Client: The target is a BED-type domain-containing protein, and the binder is an antibody Fv.

Target sequence: MLQINTSKVSRWDQHGREHVVQVQRKGAQRTIRCDTCGWRKNAQFLPWLKAEEHLAEEHQATVDPSAG

Starting binder: VH: QVQLVQSGAEVKKPGASVKVSCKASGYTLSGDFINWVRQAPGQGLEWMGWIDTNSGNTNYAQKVQGRVTMTADTSTSTAYMDLRSLRSDDTAVYYCARSLGDPQTGYYEPLTVWGQGTTVTVSS VL: DIVMTQTPLSLSVTPGQPASISCKSSQSLVASDGYTKLYWYLQKPGQPPQLLIYEADQRFSGVPDRFSGSGSGTDFTLKISRVEAEDVGIYYCMQMLQTPWTFGQGTKVEIK

Here is the predicted structure of the unmutated complex.
């Protein structure tokens, strides 16, 4: 029986708003979905990296706590 | 864009300790694993362990178990590797490297971002 | 621990000619999710390692298509279809199936 595993990648933009990409895994199937813009992809490989790249590129969602 | 920047070279005597820092830029340390990999002169790569930056959980290679402590400070986006009771065979370049993943299921993406390396020389 | 064995340990190649590097693991690298946890890195002189191939046969972003990975289970191959001067360095295979993560001994590739 295949387990469904759901996790998320969260990053914050310069205004302190959180942006989240949901990562769902079911066996070898991997689906990523951005909660902010509805972007969705079947990401067979590197779903976490692709989620991070989407957040940075489309929402400028990176967090630098040292810069405040 | 995502970078790991390490502290500078260290020269130590046997028995001392060294603490190497690894600062993330372009993102905040969150939901990732910082791995430490060393390379003795003329030798191959040897994994030392990782730290889960979210939970603080660590996994150390048996060869360094008991002498190493890995920590992360998410407020400064910096990971640290502290190696104690140094011996001459600890002379190496020490790299930090990041993987993303899901710690609950033990899923790890590859080491895609590496620091520039920190040379640690242990000599009397 | 999973032992990773590379052959050859050194390779001298005429520019423009192919190169092939073998990596064998002491046990299958196929995970329960069906993915193969085998990775290839290049360490150019004076640089940290850089990812070339992940999941045995997938090229990482920005890696030229002259690099290809293949293999299954315990036997893996990295091929460079036409070696260029910028390909000089030490190539490592690496497993991430179970800790400790382990690397092959490395294969030094030189231009002759």
């Amino acid at each position: 029986m295949l387990q469904i595993n759901t996790s998320k990648v969260s990053r914050w933009d310069q205004h302190g708003r959180e942006h989240v990409v949901q990562v769902q895994r079911k066996g070898a199937q991997r689906t990523i979905r951005c909660d902010t813009c509805g972007w969705r992809k079947n990401a067979q490989f590197l779903p976490w990296l692709k989620a991070e790249e989407h957040l940075a590129e489309e929402h400028q969602a990176t967090v630098d706590p040292s810069a405040g | 864009q995502v970078q790991l920047v390490q502290s500078g070279a260290e020269v130590k005597k046997p028995g001392a300790s060294v603490k190497v820092s690894c600062k993330a830029s372009g993102y905040t340390l969150s939901g990732d694993f910082i791995n430490w990999v060393r390379q003795a002169p003329g030798q191959g790569l040897e994994w030392m362990g990782w730290i889960d930056t979210n939970s603080g959980n660590t996994n150390y290679a048996q060869k360094v178990q008991g002498r190493v402590t890995m920590t992360a400070d998410t407020s400064t986006s910096t990971a640290y590797m502290d190696l104690r009771s140094l011996r001459s065979d600890d002379t190496a370049v020490y790299y930090c490297a990041r993987s993303l993943g899901d710690p609950q299921t033990g899923y790890y993406e590859p080491l895609t971002v590496w620091g520039q390396g920190t040379t640690v020389t242990v000599s009397s | 621990d999973i032992v990773m064995t590379q052959t050859p340990l050194s390779l001298s190649v005429t520019p423009g000619q192919p190169a092939s590097i073998s990596c064998k693991s002491s046990q299958s690298l196929v995970a329960s999710d069906g993915y193969t946890k085998l990775y290839w890195y290049l360490q150019k002189p004076g640089q940290p390692p850089q990812l070339l191939i992940y999941e045995a046969d997938q090229r990482f972003s920005g890696v030229p298509d002259r690099f290809s990975g293949s293999g299954s289970g315990t036997d893996f191959t990295l091929k460079i279809s036409r070696v260029e001067a910028e390909d000089v360095g030490i190539y490592y295979c690496m497993q991430m199936l179970q800790t400790p993560w382990t690397f092959g001994q490395g294969t030094k590739v030189e231009i002759k």

Consultant: Every structure and binding outcome here is a computed prediction, not a measurement.

Client: Numbering each chain sequentially, is LC Q58I + LC F60D favourable for binding?

Consultant: No, it is predicted to be strongly unfavourable. In CDR-L2, LC Q58 rests on target F45, and LC F60 covers target L46 and L49. The variant has no reliable pose. Putting a charge against two leucines is a plausible cause, though both substitutions could contribute.

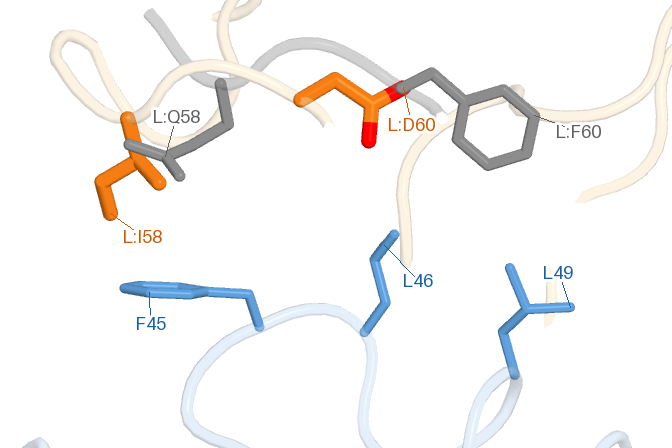
LC Q58I and LC F60D beside target F45, L46 and L49, with old side chains gray, new ones orange and target residues blue. In every panel, a dashed line is a polar contact in that particular model; the text follows the consensus of the predictions, so the two can differ.

Client: How does HC Y108F affect the bound state?

Consultant: It is predicted to stabilise it, and this variant becomes the parent sequence. Neither ring holds a steady target contact, but elsewhere in CDR-H3, HC L100 gains packing on target E52 and HC D102 on target S7. Losing the hydroxyl may help indirectly by adjusting the loop.

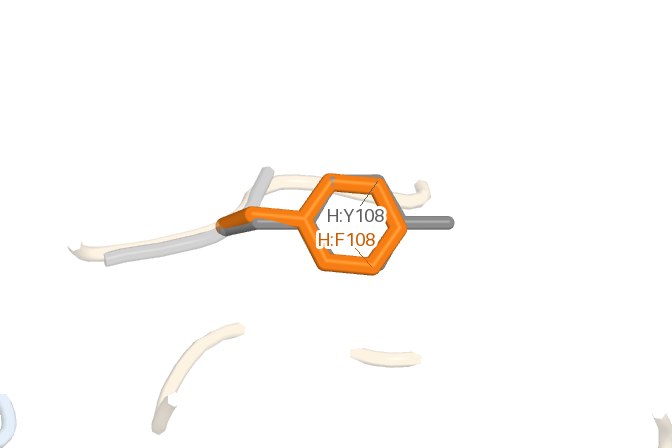
HC Y108F, with no target residue close enough to draw.

Client: Should HC P110R go into affinity maturation?

Consultant: No, it is expected to undermine binding severely. HC P110 packs against target L46, and with arginine the complex cannot be modelled with confidence. A long, charged side chain probably suits that greasy spot poorly, and the loop loses proline's rigidity.

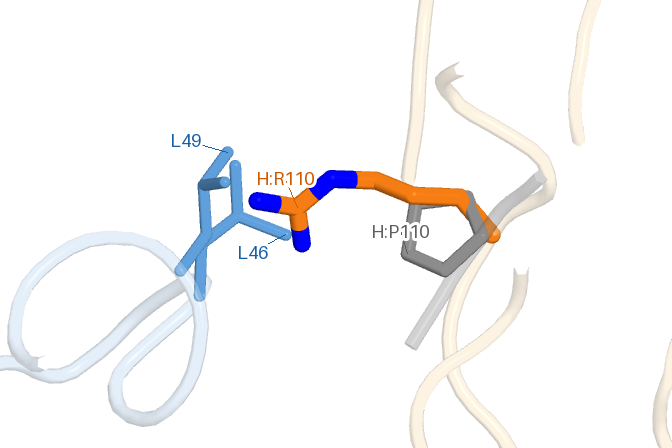
HC P110R overlaid on the parent pose, near target L46 and L49.

Client: Is HC G101L a favourable change?

Consultant: No, the prediction is unfavourable. The glycine backbone hydrogen-bonds to target W48, which leucine only grazes. HC D102 gains a salt bridge to target R30 and a hydrogen bond to W48, and HC P103 packs on W48, but the newly gained packing on target E52 and S7 goes. The added bulk seems to rearrange the loop at a net cost.

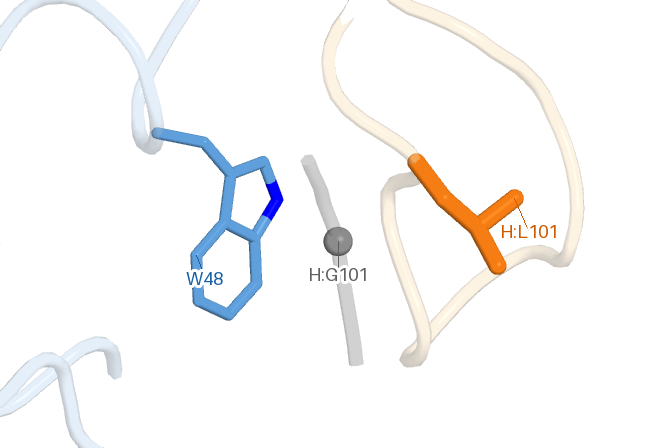
HC G101L beside target W48.

Client: What does HC D32E + HC D102P + LC F60Y do to the bound state?

Consultant: It greatly destabilises the modelled complex, leaving no dependable pose. HC D32 only brushes target R11, but HC D102 forms a salt bridge with target R25 and packs on S7 and W48. Proline cannot supply that charge, while LC F60Y adds a hydroxyl near the target's leucines. Their separate costs are unknown.

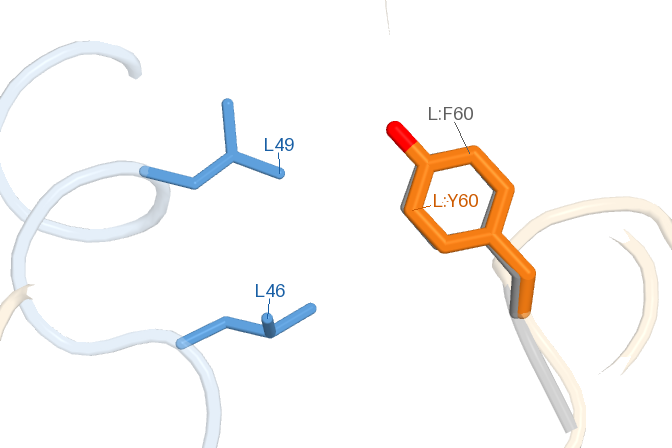
LC F60Y overlaid on the parent pose, near target L46 and L49.

Client: Does HC T28I + LC Q58V + LC F60D belong in the maturation round?

Consultant: No, predicted binding falls sharply and the pose becomes uncertain. In CDR-H1, HC T28 packs on target V63 and D64 and hydrogen-bonds to the D64 backbone. Isoleucine lacks the hydroxyl for such a bond, and the LC substitutions again alter the cover over target F45, L46 and L49.

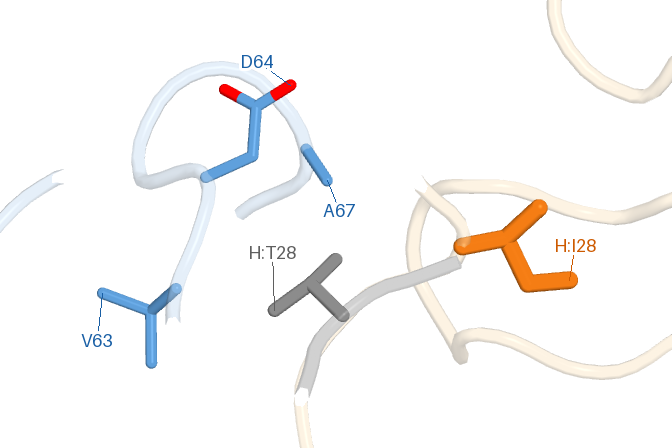
HC T28I overlaid on the parent pose, near target V63, D64 and A67.

Client: Is HC T28I + LC F60D favourable, with LC Q58 left alone?

Consultant: No, it is also predicted to be highly unfavourable, with no trustworthy pose. Keeping LC Q58 is not enough. LC F60D is common to three such variants, which suggests the leucines need a nonpolar partner, although it never appears alone.

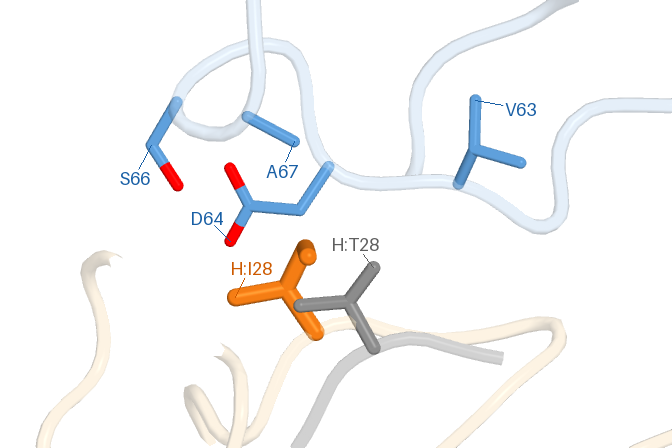
HC T28I near target V63, D64, S66 and A67.

Client: How would you characterise the bound state with HC Y107W + LC Y54N?

Consultant: Heavily destabilised in the prediction, with no convincing placement. HC Y107 packs on target R25 and W48 and hydrogen-bonds to R30, while framework residue LC Y54 lies on target F45 and L46. Tryptophan may fit poorly, or asparagine may be too polar for that patch.

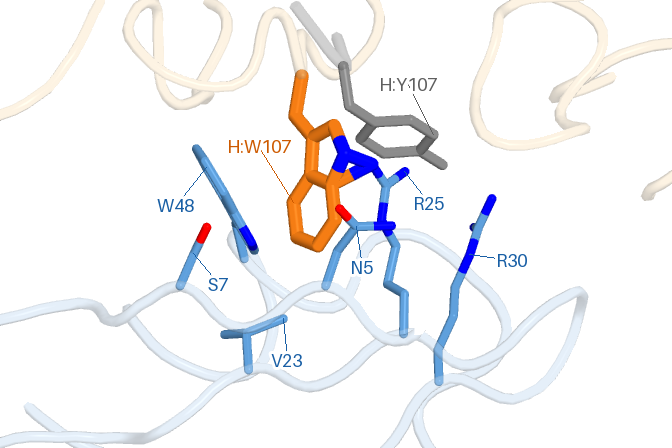
HC Y107W among target residues including R25, R30 and W48.

Client: Should LC Y35H + LC Y54V go forward?

Consultant: Yes, it is predicted to boost binding and becomes the parent sequence. In CDR-L1, histidine keeps the hydrogen bond to the target A28 backbone and the packing on A28, R30 and Q44, but loses F45 and the bond to the Q44 backbone. Valine keeps target L46 and also gives up F45. HC D102 now hydrogen-bonds to target S7 in place of packing on it. These contacts do not clearly explain the gain.

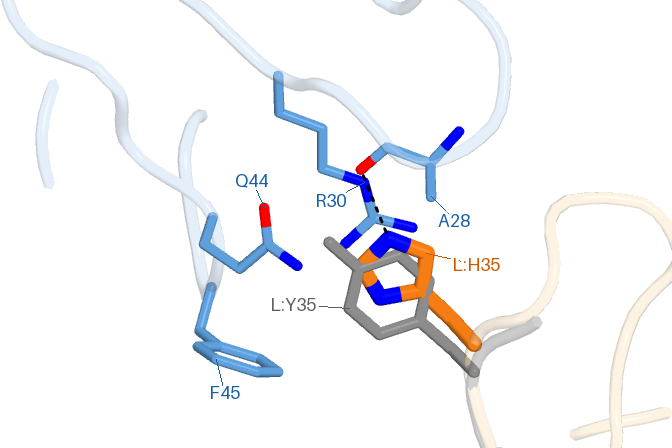
LC Y35H beside target A28, R30, Q44 and F45.

Client: Is HC L100I + HC E109I + LC E55Y favourable?

Consultant: No, it is computed to be very unfavourable, and no firm pose emerges. HC L100 packs on target W48, L49 and E52. HC E109 hydrogen-bonds to the target backbone at W48 and L49, and LC E55 pairs with target R30 while touching F45. Removing both carboxylates probably costs important polar anchors, though no substitution is isolated.

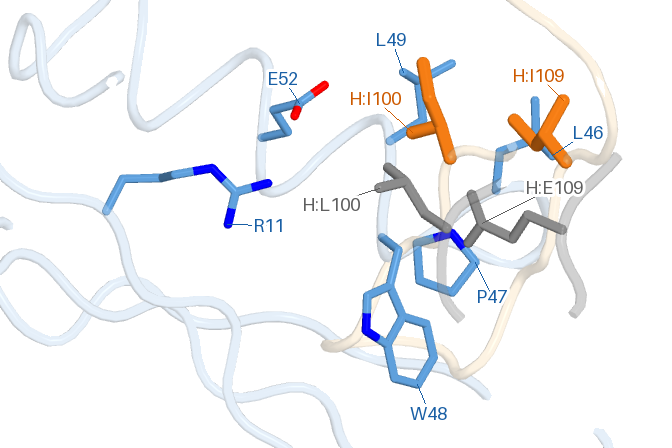
HC E109I and HC L100I overlaid on the parent pose, near target L46, W48, L49 and E52.

Client: What is the impact of HC Y27A + HC L100R + HC G101R on the bound state?

Consultant: It is predicted to be severely destabilised, without a settled pose. HC Y27 has only marginal contact with target E52 and T62, as does HC G101 with target W48. Two arginines may crowd the nonpolar W48 and L49 surface that HC L100 covers, and bring positive charge near target R11.

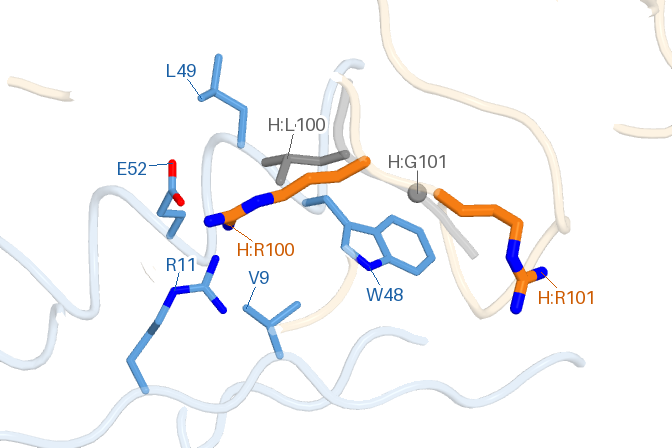
HC L100R and HC G101R overlaid on the parent pose, near target R11, W48, L49 and E52.

Client: Should the reversions HC F108Y + LC H35Y enter the maturation round?

Consultant: They are optional, since predicted binding hardly moves, and the parent sequence stays. HC 108 still has no steady contact. LC Y35 keeps target A28 and R30 and trades Q44 for F45. This variant differs from the start only by LC Y54V, which suggests that the valine can deliver much of the gain so far.

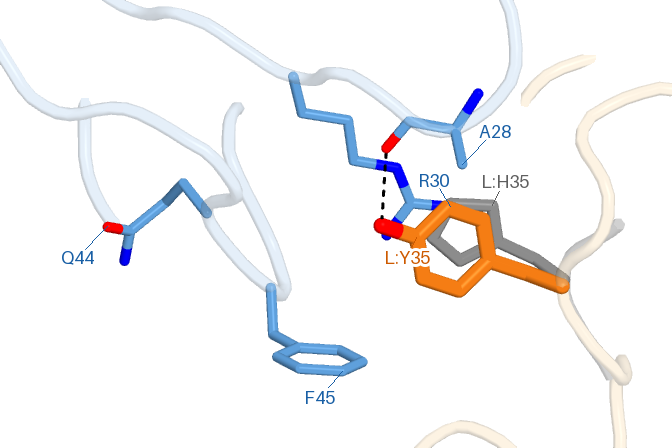
LC H35Y beside target A28, R30, Q44 and F45.

Client: Is HC N54G favourable?

Consultant: It is predicted to be neutral, so the parent sequence is unchanged. Neither asparagine nor glycine at this CDR-H2 position steadily touches the target.

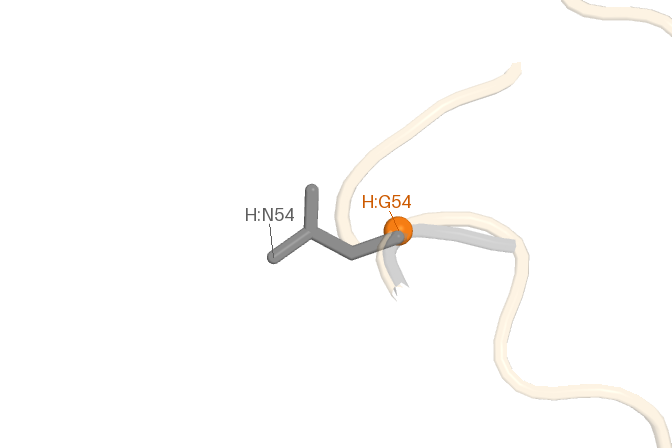
HC N54G, with no target residue within drawing range.

Client: How does the bound state respond to HC L100I + HC Y107Q?

Consultant: It is strongly destabilised in the model. Isoleucine keeps the leucine's contacts, but glutamine retains only target R25 and W48, losing R30 and P47. Hydrogen bonds from HC D102 to target S7 and HC T105 to target R25 also go. That points towards the missing ring, without clearing the isoleucine.

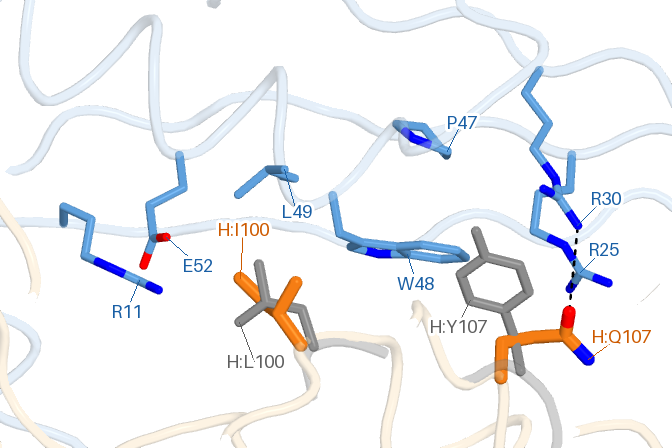
HC Y107Q and HC L100I among target R25, R30, P47, W48, L49 and E52.

Client: Should HC G26Q + HC R98K + HC Y107M be taken into maturation?

Consultant: No, it is expected to weaken binding greatly. HC 26 still just skims target T62. Lysine keeps the salt bridge to target E52 and no longer sits close to the like charge of R11. Methionine, however, packs only on target R25, and HC D102 loses its bond to target S7. A flexible chain seems a poor replacement for tyrosine, though the other substitutions may matter.

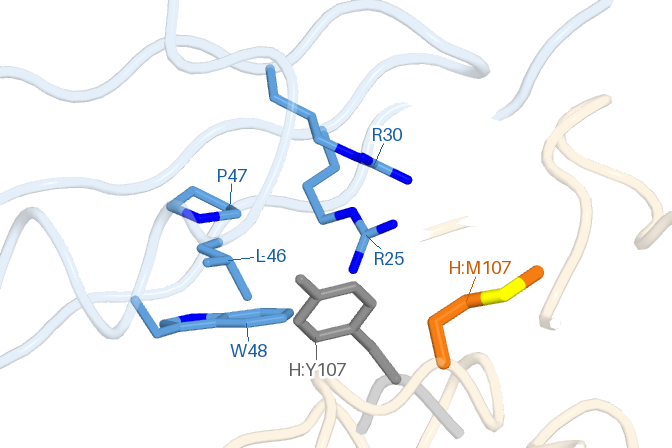
HC Y107M near target R25, R30, P47 and W48.

Client: Is HC D32P + HC N54G + LC K37Q favourable?

Consultant: Yes, it is predicted to be favourable, and all three enter the parent sequence. Neither HC position has steady target contact before or after. LC K37 sits near the positive charge of target R30, whereas neutral glutamine just brushes it. Relief of that repulsion is a plausible explanation. HC N54G is neutral alone, but HC D32P could contribute indirectly.

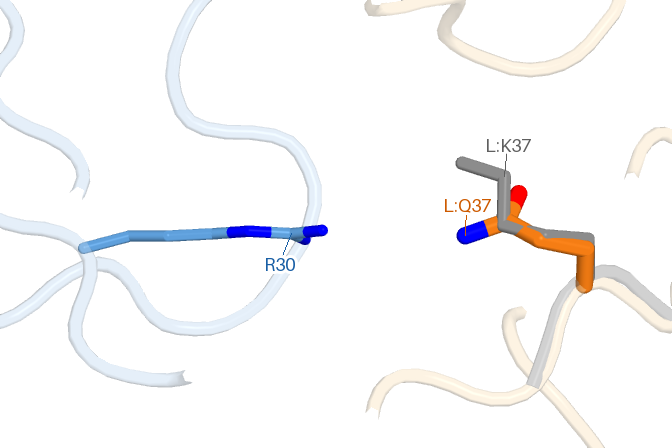
LC K37Q beside target R30.

Client: Which design is best overall?

Consultant: This one, with HC D32P + HC N54G + HC Y108F + LC Y35H + LC K37Q + LC Y54V. It is predicted to bind far better than the start, with a confidently modelled interface.

Its sequence: VH: QVQLVQSGAEVKKPGASVKVSCKASGYTLSGPFINWVRQAPGQGLEWMGWIDTGSGNTNYAQKVQGRVTMTADTSTSTAYMDLRSLRSDDTAVYYCARSLGDPQTGYFEPLTVWGQGTTVTVSS VL: DIVMTQTPLSLSVTPGQPASISCKSSQSLVASDGHTQLYWYLQKPGQPPQLLIVEADQRFSGVPDRFSGSGSGTDFTLKISRVEAEDVGIYYCMQMLQTPWTFGQGTKVEIK

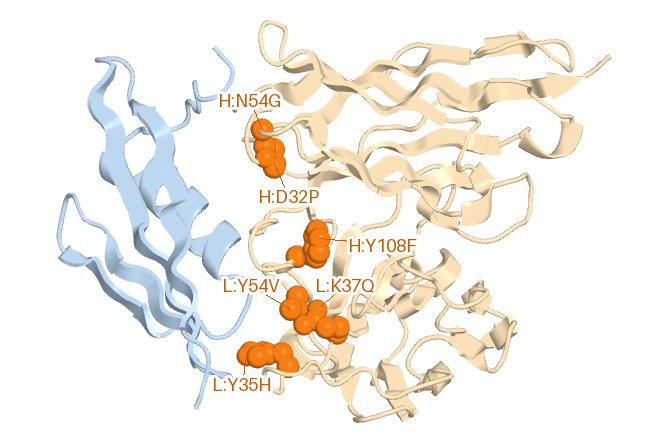
The whole final complex, with the target pale blue, the binder pale orange and side chains that differ from the start as orange spheres.

Client: What does this target want from a binder?

Consultant: The predictions favour nonpolar cover for target L46, W48 and L49, from HC L100, HC P110, LC F60 and a compact LC V54. They favour tyrosine at HC 107, spanning target R25, R30, P47 and W48, and glycine at HC 101, whose backbone bonds to W48.

Around that core, they favour matched polar groups. HC E109 bonds to the target backbone at W48 and L49, HC R98 pairs with target E52, and HC D102 and HC T105 bond to target S7 and R25. Target R30 is met by acidic LC D33 and LC E55, with a neutral LC 37 nearby. At the edge, the small hydroxyl residues HC T28, HC S30 and HC T74 hold the target's tail from V63 to A67.

They argue against charge on the leucine patch, bulk at HC 101, replacing HC Y107 and removing the acidic anchors. Only HC P110R and HC G101L show their predicted cost alone, so the other cautions are inferred from combined substitutions.